Researcher: The target is a HIRAN domain-containing protein from unclassified Xanthomonadales.

Target sequence: MRRRRMLASLPGLATACGLLAAHTSPTTAAPADLLLLETRIAGAHHYQYARLRQHLSPGAALQLIREPDNRHDHHAVALHWHGRALGYLPRRDNVVIAQLLDRQQPLRAEILSLDDPAEFWEPMTLRVWLPLKPPT

Starting minibinder: MTITVYLGPNGGHIEVRNDDDPDAPPPKRDSVKIELKDGVTTITLSRPGIRTRAEEVAFALEAIDKAVAVARALQ

Folding the sequences together gives this model.
Amino acid sequence: MRRRRMLASLPGLATACGLLAAHTSPTTAAPADLLLLETRIAGAHHYQYARLRQHLSPGAALQLIREPDNRHDHHAVALHWHGRALGYLPRRDNVVIAQLLDRQQPLRAEILSLDDPAEFWEPMTLRVWLPLKPPT
Amino acid sequence: MTITVYLGPNGGHIEVRNDDDPDAPPPKRDSVKIELKDGVTTITLSRPGIRTRAEEVAFALEAIDKAVAVARALQ
Repeated sequence: MRRRRMLASLPGLATACGLLAAHTSPTTAAPADLLLLETRIAGAHHYQYARLRQHLSPGAALQLIREPDNRHDHHAVALHWHGRALGYLPRRDNVVIAQLLDRQQPLRAEILSLDDPAEFWEPMTLRVWLPLKPPT
Repeated sequence: MTITVYLGPNGGHIEVRNDDDPDAPPPKRDSVKIELKDGVTTITLSRPGIRTRAEEVAFALEAIDKAVAVARALQ
């Protein structure tokens, strides 16, 4: 059986959320993006996530902030919400995204889910998208 | 390693299968296959002998570049 995967990490990427299966719905859907990554936030307990958690919701936009001079990870990509640092993309998942950002490729990120912090050390999942149609 | 990119009317996604994946046979040779069926374009790239993370990342970036080029040609 084939596994569906996103660029969540290399190797052994998590199965991608397929947007292609069973989508015979109207062709008038909004312009499509390429889903690159579905992953969990890293380091959230060290930043403002816990303080801001009640203000976050699935679908909220996240800013991807490239930190090439980060002393701990040359490929670091920070996750911000309204200018507030929430955490980072995990190191296992960030190399492709970092290189795309270094190429000036616009990427879009959004919150997928907010899990119970009592049950999950890293409670937020997110998606990263690559727009396939340049803005007019 | 095999990377499959699906490009449909509602967006696309990427699947990666490594050579250590029990659900997929390892590729025997380099290949690129592009199919268009039922409004979905499927791009399948296979490359044997990918052993390091750096090689995996480079191959993933090649697949993404190919997917973007194909998507723009379809517009």

Modeller: All the structures and binding changes here are computed predictions, not measurements.

Researcher: The first candidate puts tyrosine in place of His13 on the binder's second strand and arginine in place of Glu56 on its helix. The old residues touch target Gly18 and Leu10, respectively. Any binding benefit?

Modeller: Yes, a predicted benefit, and this becomes the parent sequence. Tyr13 only grazes target Leu34 and Leu35, and Arg56 has no lasting partner, so the contacts don't explain the gain.

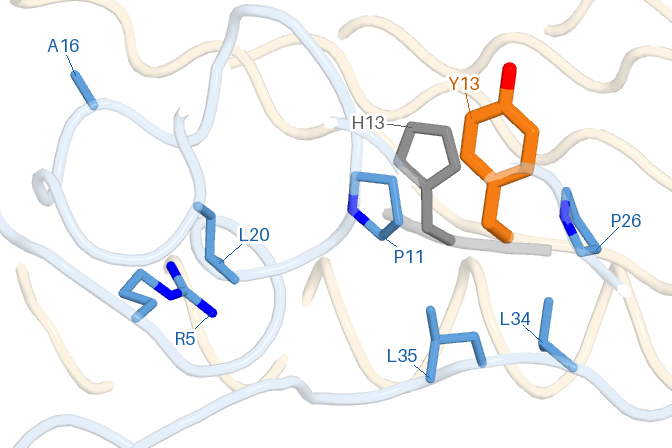
Tyrosine (orange) in place of His13 (gray), with target residues including Leu34 and Leu35 in blue. The close-ups each come from a single predicted structure, whose polar contacts are dashed; the text goes by what most predictions agree on, which may be fewer bonds.

Researcher: Next come valine in place of Ile14, lysine in place of Asp20, asparagine in place of Arg53 and aspartate in place of Ala71. Ile14 touches target Leu34, Arg53 hydrogen-bonds to target Arg91's backbone, and Ala71 meets target Leu132. Asp20 has no regular partner. Tighter or looser?

Modeller: Far looser in the prediction, with no reliable binding position, so the parent stays. A charge beside the target's nonpolar Leu132 may be costly, but no swap is isolated.

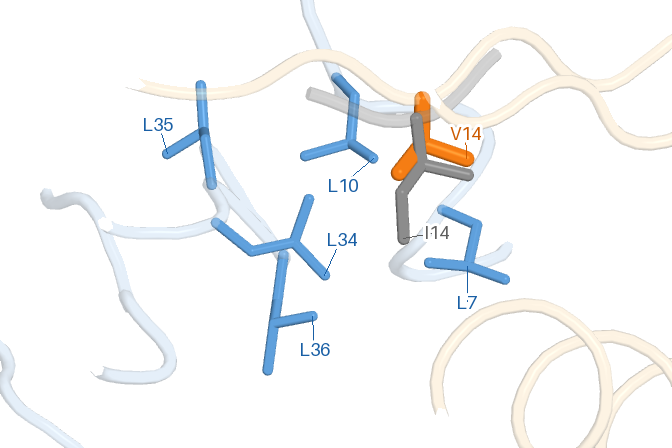
Valine in place of Ile14, overlaid on the parent's pose near target Leu34 and Leu36.

Researcher: Take alanine in place of Val16, histidine in place of Arg56 and methionine in place of Leu61. Val16 touches target Leu7, Arg56 is free, and helix residue Leu61 lies against target Val96, Gln99, Leu100 and Arg103. Does this candidate hold on as well?

Modeller: No, it's predicted to hold on far less well and is dropped. Its placement is uncertain. Shrinking one nonpolar side chain and reshaping another may spoil the fit.

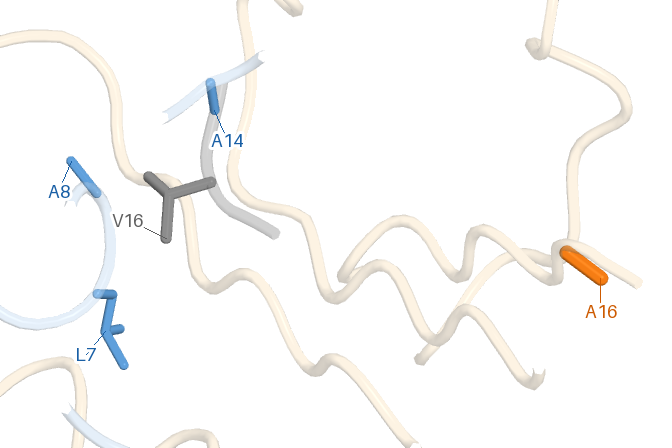
Alanine in place of Val16, overlaid on the parent's pose near target Leu7, Ala8 and Ala14.

Researcher: Any benefit from tyrosine in place of both Glu15 and Arg53, with glutamate in place of Leu61? Strand residue Glu15 has no stable contact, Arg53 bonds to target Arg91, and Leu61 covers the target helix around Leu100.

Modeller: None. It's a large predicted liability, and the parent stands. No dependable pose emerges. Glutamate plausibly suits that partly nonpolar patch poorly, though losing Arg53's hydrogen bond could also matter.

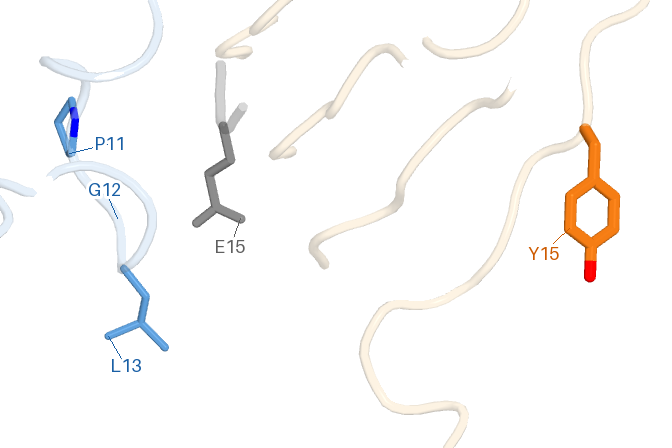
Tyrosine in place of Glu15, overlaid on the parent's pose near target Pro11, Gly12 and Leu13.

Researcher: Suppose glutamate in place of Leu61, against that same helix, comes with just leucine in place of Ile14, which touches target Leu34. Tighter or looser?

Modeller: Much looser, as modelled, so neither is kept. The pose is unresolved even with Arg53 intact. That adds suspicion to the glutamate, although altered branching at binder position 14 may contribute.

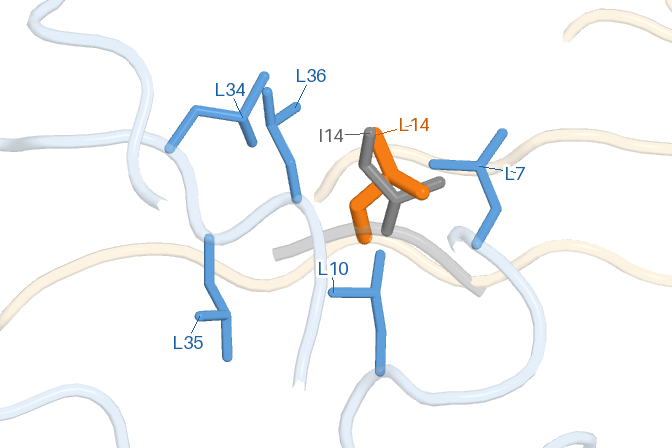
Leucine in place of Ile14, overlaid on the parent's pose near target Leu7, Leu34 and Leu36.

Researcher: Another candidate combines glutamate in place of Leu61 with aspartate in place of Glu15, glycine in place of Arg53 and lysine in place of Arg72. Arg72 skims target Leu132, and the others start as before. Does it keep its hold?

Modeller: No, its predicted hold is far weaker, with no clear docking, and it's discarded. Burying a charge is again a possible cause, and glycine may also destabilize the binder's helix.

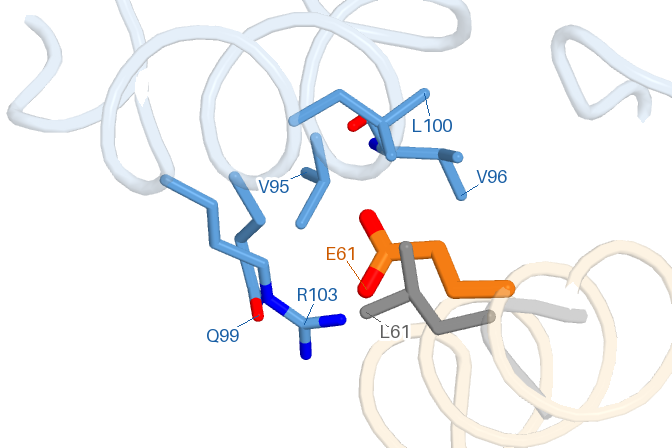
Glutamate in place of Leu61, overlaid on the parent's pose near target Val96, Gln99, Leu100 and Arg103.

Researcher: On the helix, Val57 rests against target Val95 and Val96, and Ala71 against target Leu132. Any benefit from phenylalanine in place of Val57 and leucine in place of Ala71?

Modeller: None. The computed penalty is large, so the parent remains. The binder can't be placed with confidence. Both swaps stay nonpolar, which suggests too much bulk at one or both sites.

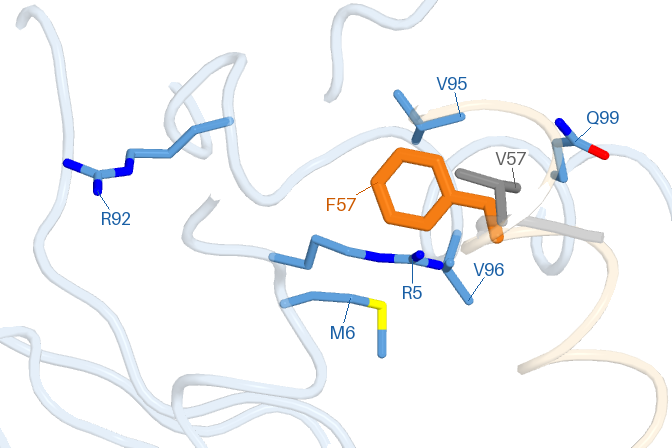
Phenylalanine in place of Val57, overlaid on the parent's pose near target Val95 and Val96.

Researcher: Now alanine in place of Asp20, tryptophan in place of Arg53 and leucine in place of Val57. Loop residue Asp20 is unengaged, Arg53 bonds to target Arg91, and Val57 meets the target's valine pair. Tighter or looser?

Modeller: Far looser by prediction, and nothing carries forward. There's no trustworthy pose to inspect, but tryptophan may fail to replace arginine's hydrogen bond, and leucine may crowd the valines.

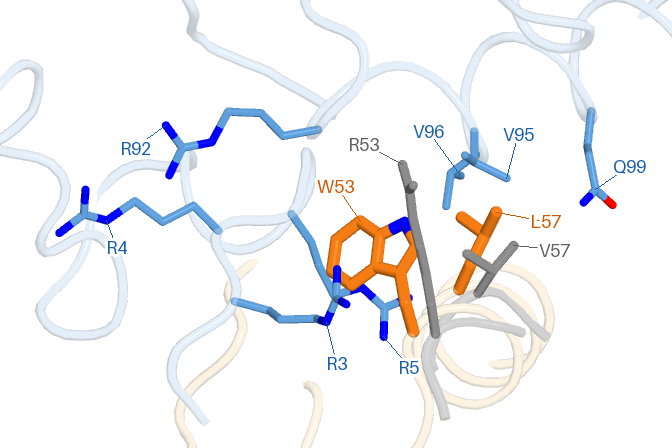
Leucine in place of Val57 and tryptophan in place of Arg53, overlaid on the parent's pose near target Arg92, Val95 and Val96.

Researcher: Consider arginine in place of Met1, leucine in place of Asn18, serine in place of Arg56 and isoleucine in place of Leu61. Of these binder residues, only Leu61 consistently touches the target, along its helix. Does the candidate hold on as well?

Modeller: No, it's expected to hold on less well and is set aside. Ile61 keeps target Val96 and Gln99 but loses Leu100 and Arg103. As the binder shifts, Ile14 gains a backbone hydrogen bond with target Leu35 and Val68 reaches target Leu132, but Ile64 leaves target Leu100 and Gln75 loses its bond to target Leu132. Poorer packing on the target helix may outweigh the gains.

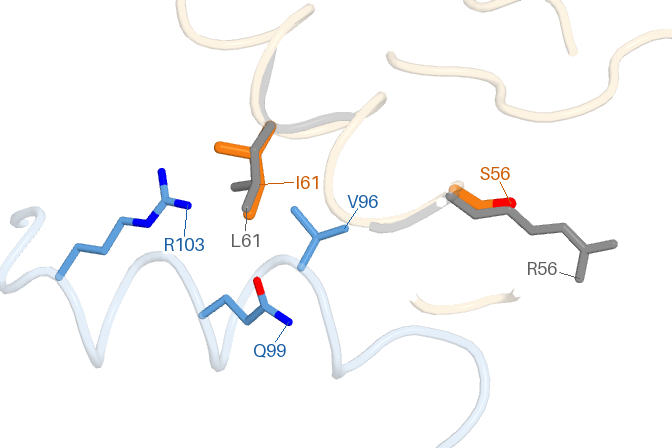
Isoleucine in place of Leu61 and serine in place of Arg56, with the parent overlaid on the new pose and target Val96, Gln99 and Arg103 drawn.

Researcher: Ala60, on the binder's helix, only brushes target Val96. Any benefit from isoleucine in place of Ala60 alone?

Modeller: Yes, a predicted benefit, making this the parent sequence. Ile60 settles against target Val96, probably filling space that alanine leaves open. The gain comes despite a shift that breaks Gln75's hydrogen bond to target Leu132.

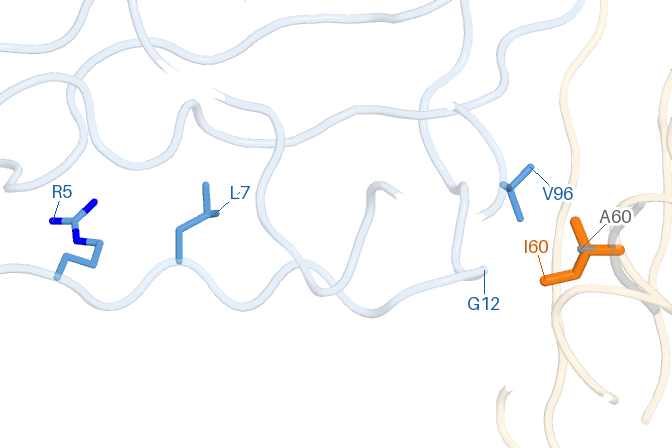
Isoleucine in place of Ala60, with target Leu7 and Val96.

Researcher: Next are glutamine in place of Glu15, valine in place of Ile64 and glutamine in place of Ala71. Glu15 is unengaged, Ile64 touches target Leu36, and Ala71 touches target Leu132. Tighter or looser?

Modeller: Looser, as computed, so the parent stays. Gln15 finds no partner and Gln71 still meets target Leu132, but Val64 scarcely reaches target Leu36, Leu100 and Leu130. The binder moves, and Ile14 loses target Leu34. Shortening position 64 may underfill that leucine patch, though the other swaps could contribute.

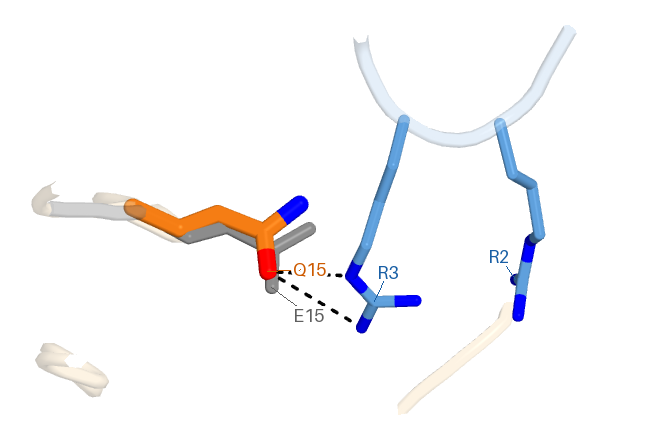
Glutamine in place of Glu15, with the parent overlaid on the new pose near target Arg2 and Arg3.

Researcher: With only methionine in place of Ala71, beside target Leu132, does the binder hold on as well?

Modeller: No, less well in the prediction, so alanine stays. Met71 still touches target Leu132, and a shift brings binder Val5 onto target Leu34. A small side chain probably lets this end of the helix sit more comfortably.

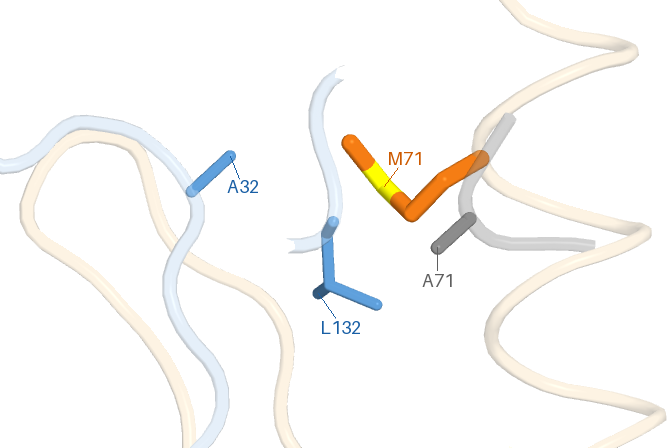
Methionine in place of Ala71, with target Ala32 and Leu132.

Researcher: Any benefit from arginine in place of Asn18, a binder loop residue with no lasting target contact?

Modeller: No predicted benefit, no real harm, and the parent is unchanged. Arg18 also stays unengaged, which may be why, although the binder shifts and Leu61 picks up target Val96.

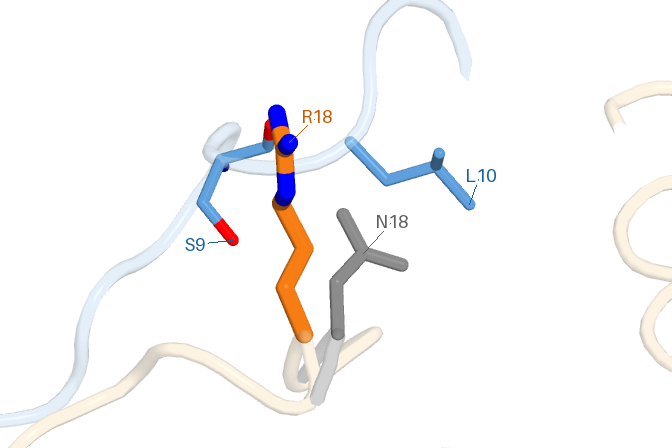
Arginine in place of Asn18, with the parent overlaid on the new pose near target Ser9 and Leu10.

Researcher: What about arginine in place of Asn18 together with valine in place of Pro25, in a loop, and glutamate in place of Leu36, on the binder's third strand? None of the old residues steadily touches the target. Tighter or looser?

Modeller: Tighter, as modelled, and all three enter the parent sequence. The pose shifts, but none of the new residues engages the target, so contacts offer no explanation. Since Arg18 alone changes little, the gain seems to need at least one of its companions.

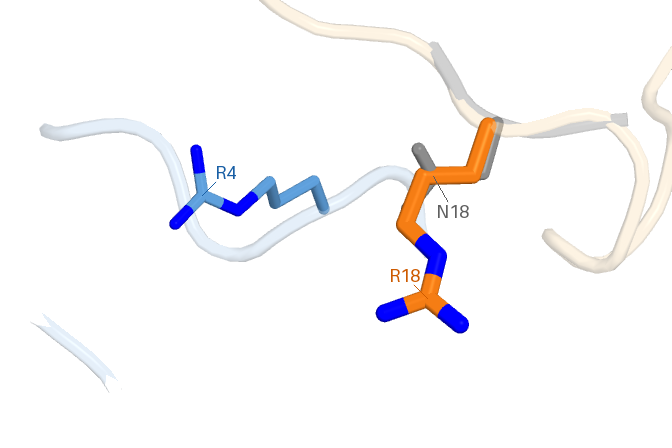
Arginine in place of Asn18, with the parent overlaid on the new pose near target Arg4.

Researcher: Now serine in place of Gly12, glycine in place of Ala24, glutamine in place of Ile60 and isoleucine in place of Val68. Gly12 makes backbone hydrogen bonds with target Asp33 and Leu35, and Ala24 is free. Ile60 touches target Val96, and Val68 target Leu130. Does it hold on as well?

Modeller: Yes, and even better by prediction, so this becomes the parent. Ser12 keeps the backbone bond with target Leu35, touches Leu34, and bonds to Ala32's backbone instead of Asp33's. Gln60 and Ile68 keep their predecessors' partners. In the shifted pose, binder Gly8 forms a backbone bond with target Ala32, and Pro9 meets target Ala29. Longer pairing along this target segment may help, but no swap can take sole credit.

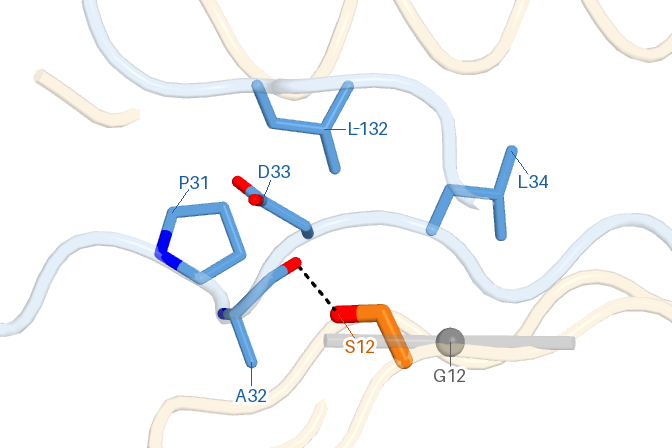
Serine in place of Gly12, with target Ala32, Asp33 and Leu34.

Researcher: Any benefit from phenylalanine in place of Arg18, still unengaged, and isoleucine in place of Val57, which sits against target Val95 and Val96?

Modeller: Neither benefit nor harm is predicted, so the parent stays. Phe18 finds no partner, and Ile57 touches both valines. Isoleucine branches near the backbone as valine does, which may preserve the fit where leucine or phenylalanine might disturb it.

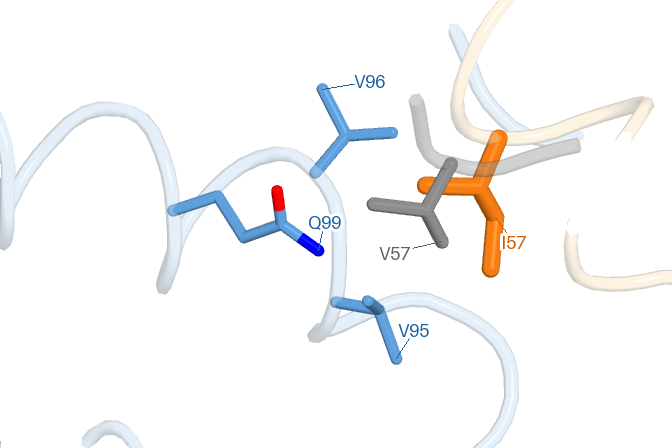
Isoleucine in place of Val57, with target Val95, Val96 and Gln99.

Researcher: Which candidate is best overall?

Modeller: The one carrying Ser12, Tyr13, Arg18, Gly24, Val25, Glu36, Arg56, Gln60 and Ile68. It's predicted to bind far better than the start, with a confidently modelled interface.

Its sequence is: MTITVYLGPNGSYIEVRRDDDPDGVPPKRDSVKIEEKDGVTTITLSRPGIRTRAERVAFQLEAIDKAIAVARALQ

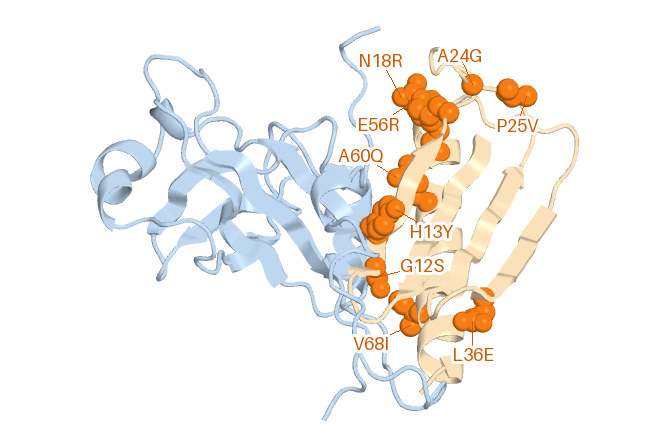
The final complex, with the target pale blue, the binder pale orange and side chains that differ from the start as orange spheres.

Researcher: What does this target want from a binder?

Modeller: The predictions favor backbone pairing beside a largely nonpolar helix face. Binder Gly8 and Ser12 bond along the target's Ala32 to Leu35 stretch, while nonpolar Ile14 meets target Leu7 and Leu36.

On the binder's helix, they favor valine or isoleucine at 57 against target Val95 and Val96, and a side chain at 60 long enough to reach Val96, as isoleucine and glutamine both do. Leu61, Ile64 and Ile68 cover target Leu100, Leu36 and Leu130, with small Ala71 against target Leu132. Polar contacts border this face: Arg53 and Gln75 bond to the backbones of target Arg91 and Leu132, and Asp65 forms a salt bridge with target Arg103.

They argue against bulk at binder position 71. Glutamate or other replacements for Leu61, losing Arg53, leucine or phenylalanine at 57, and shortening Ile64 also look worth avoiding, though that evidence comes only from combined swaps.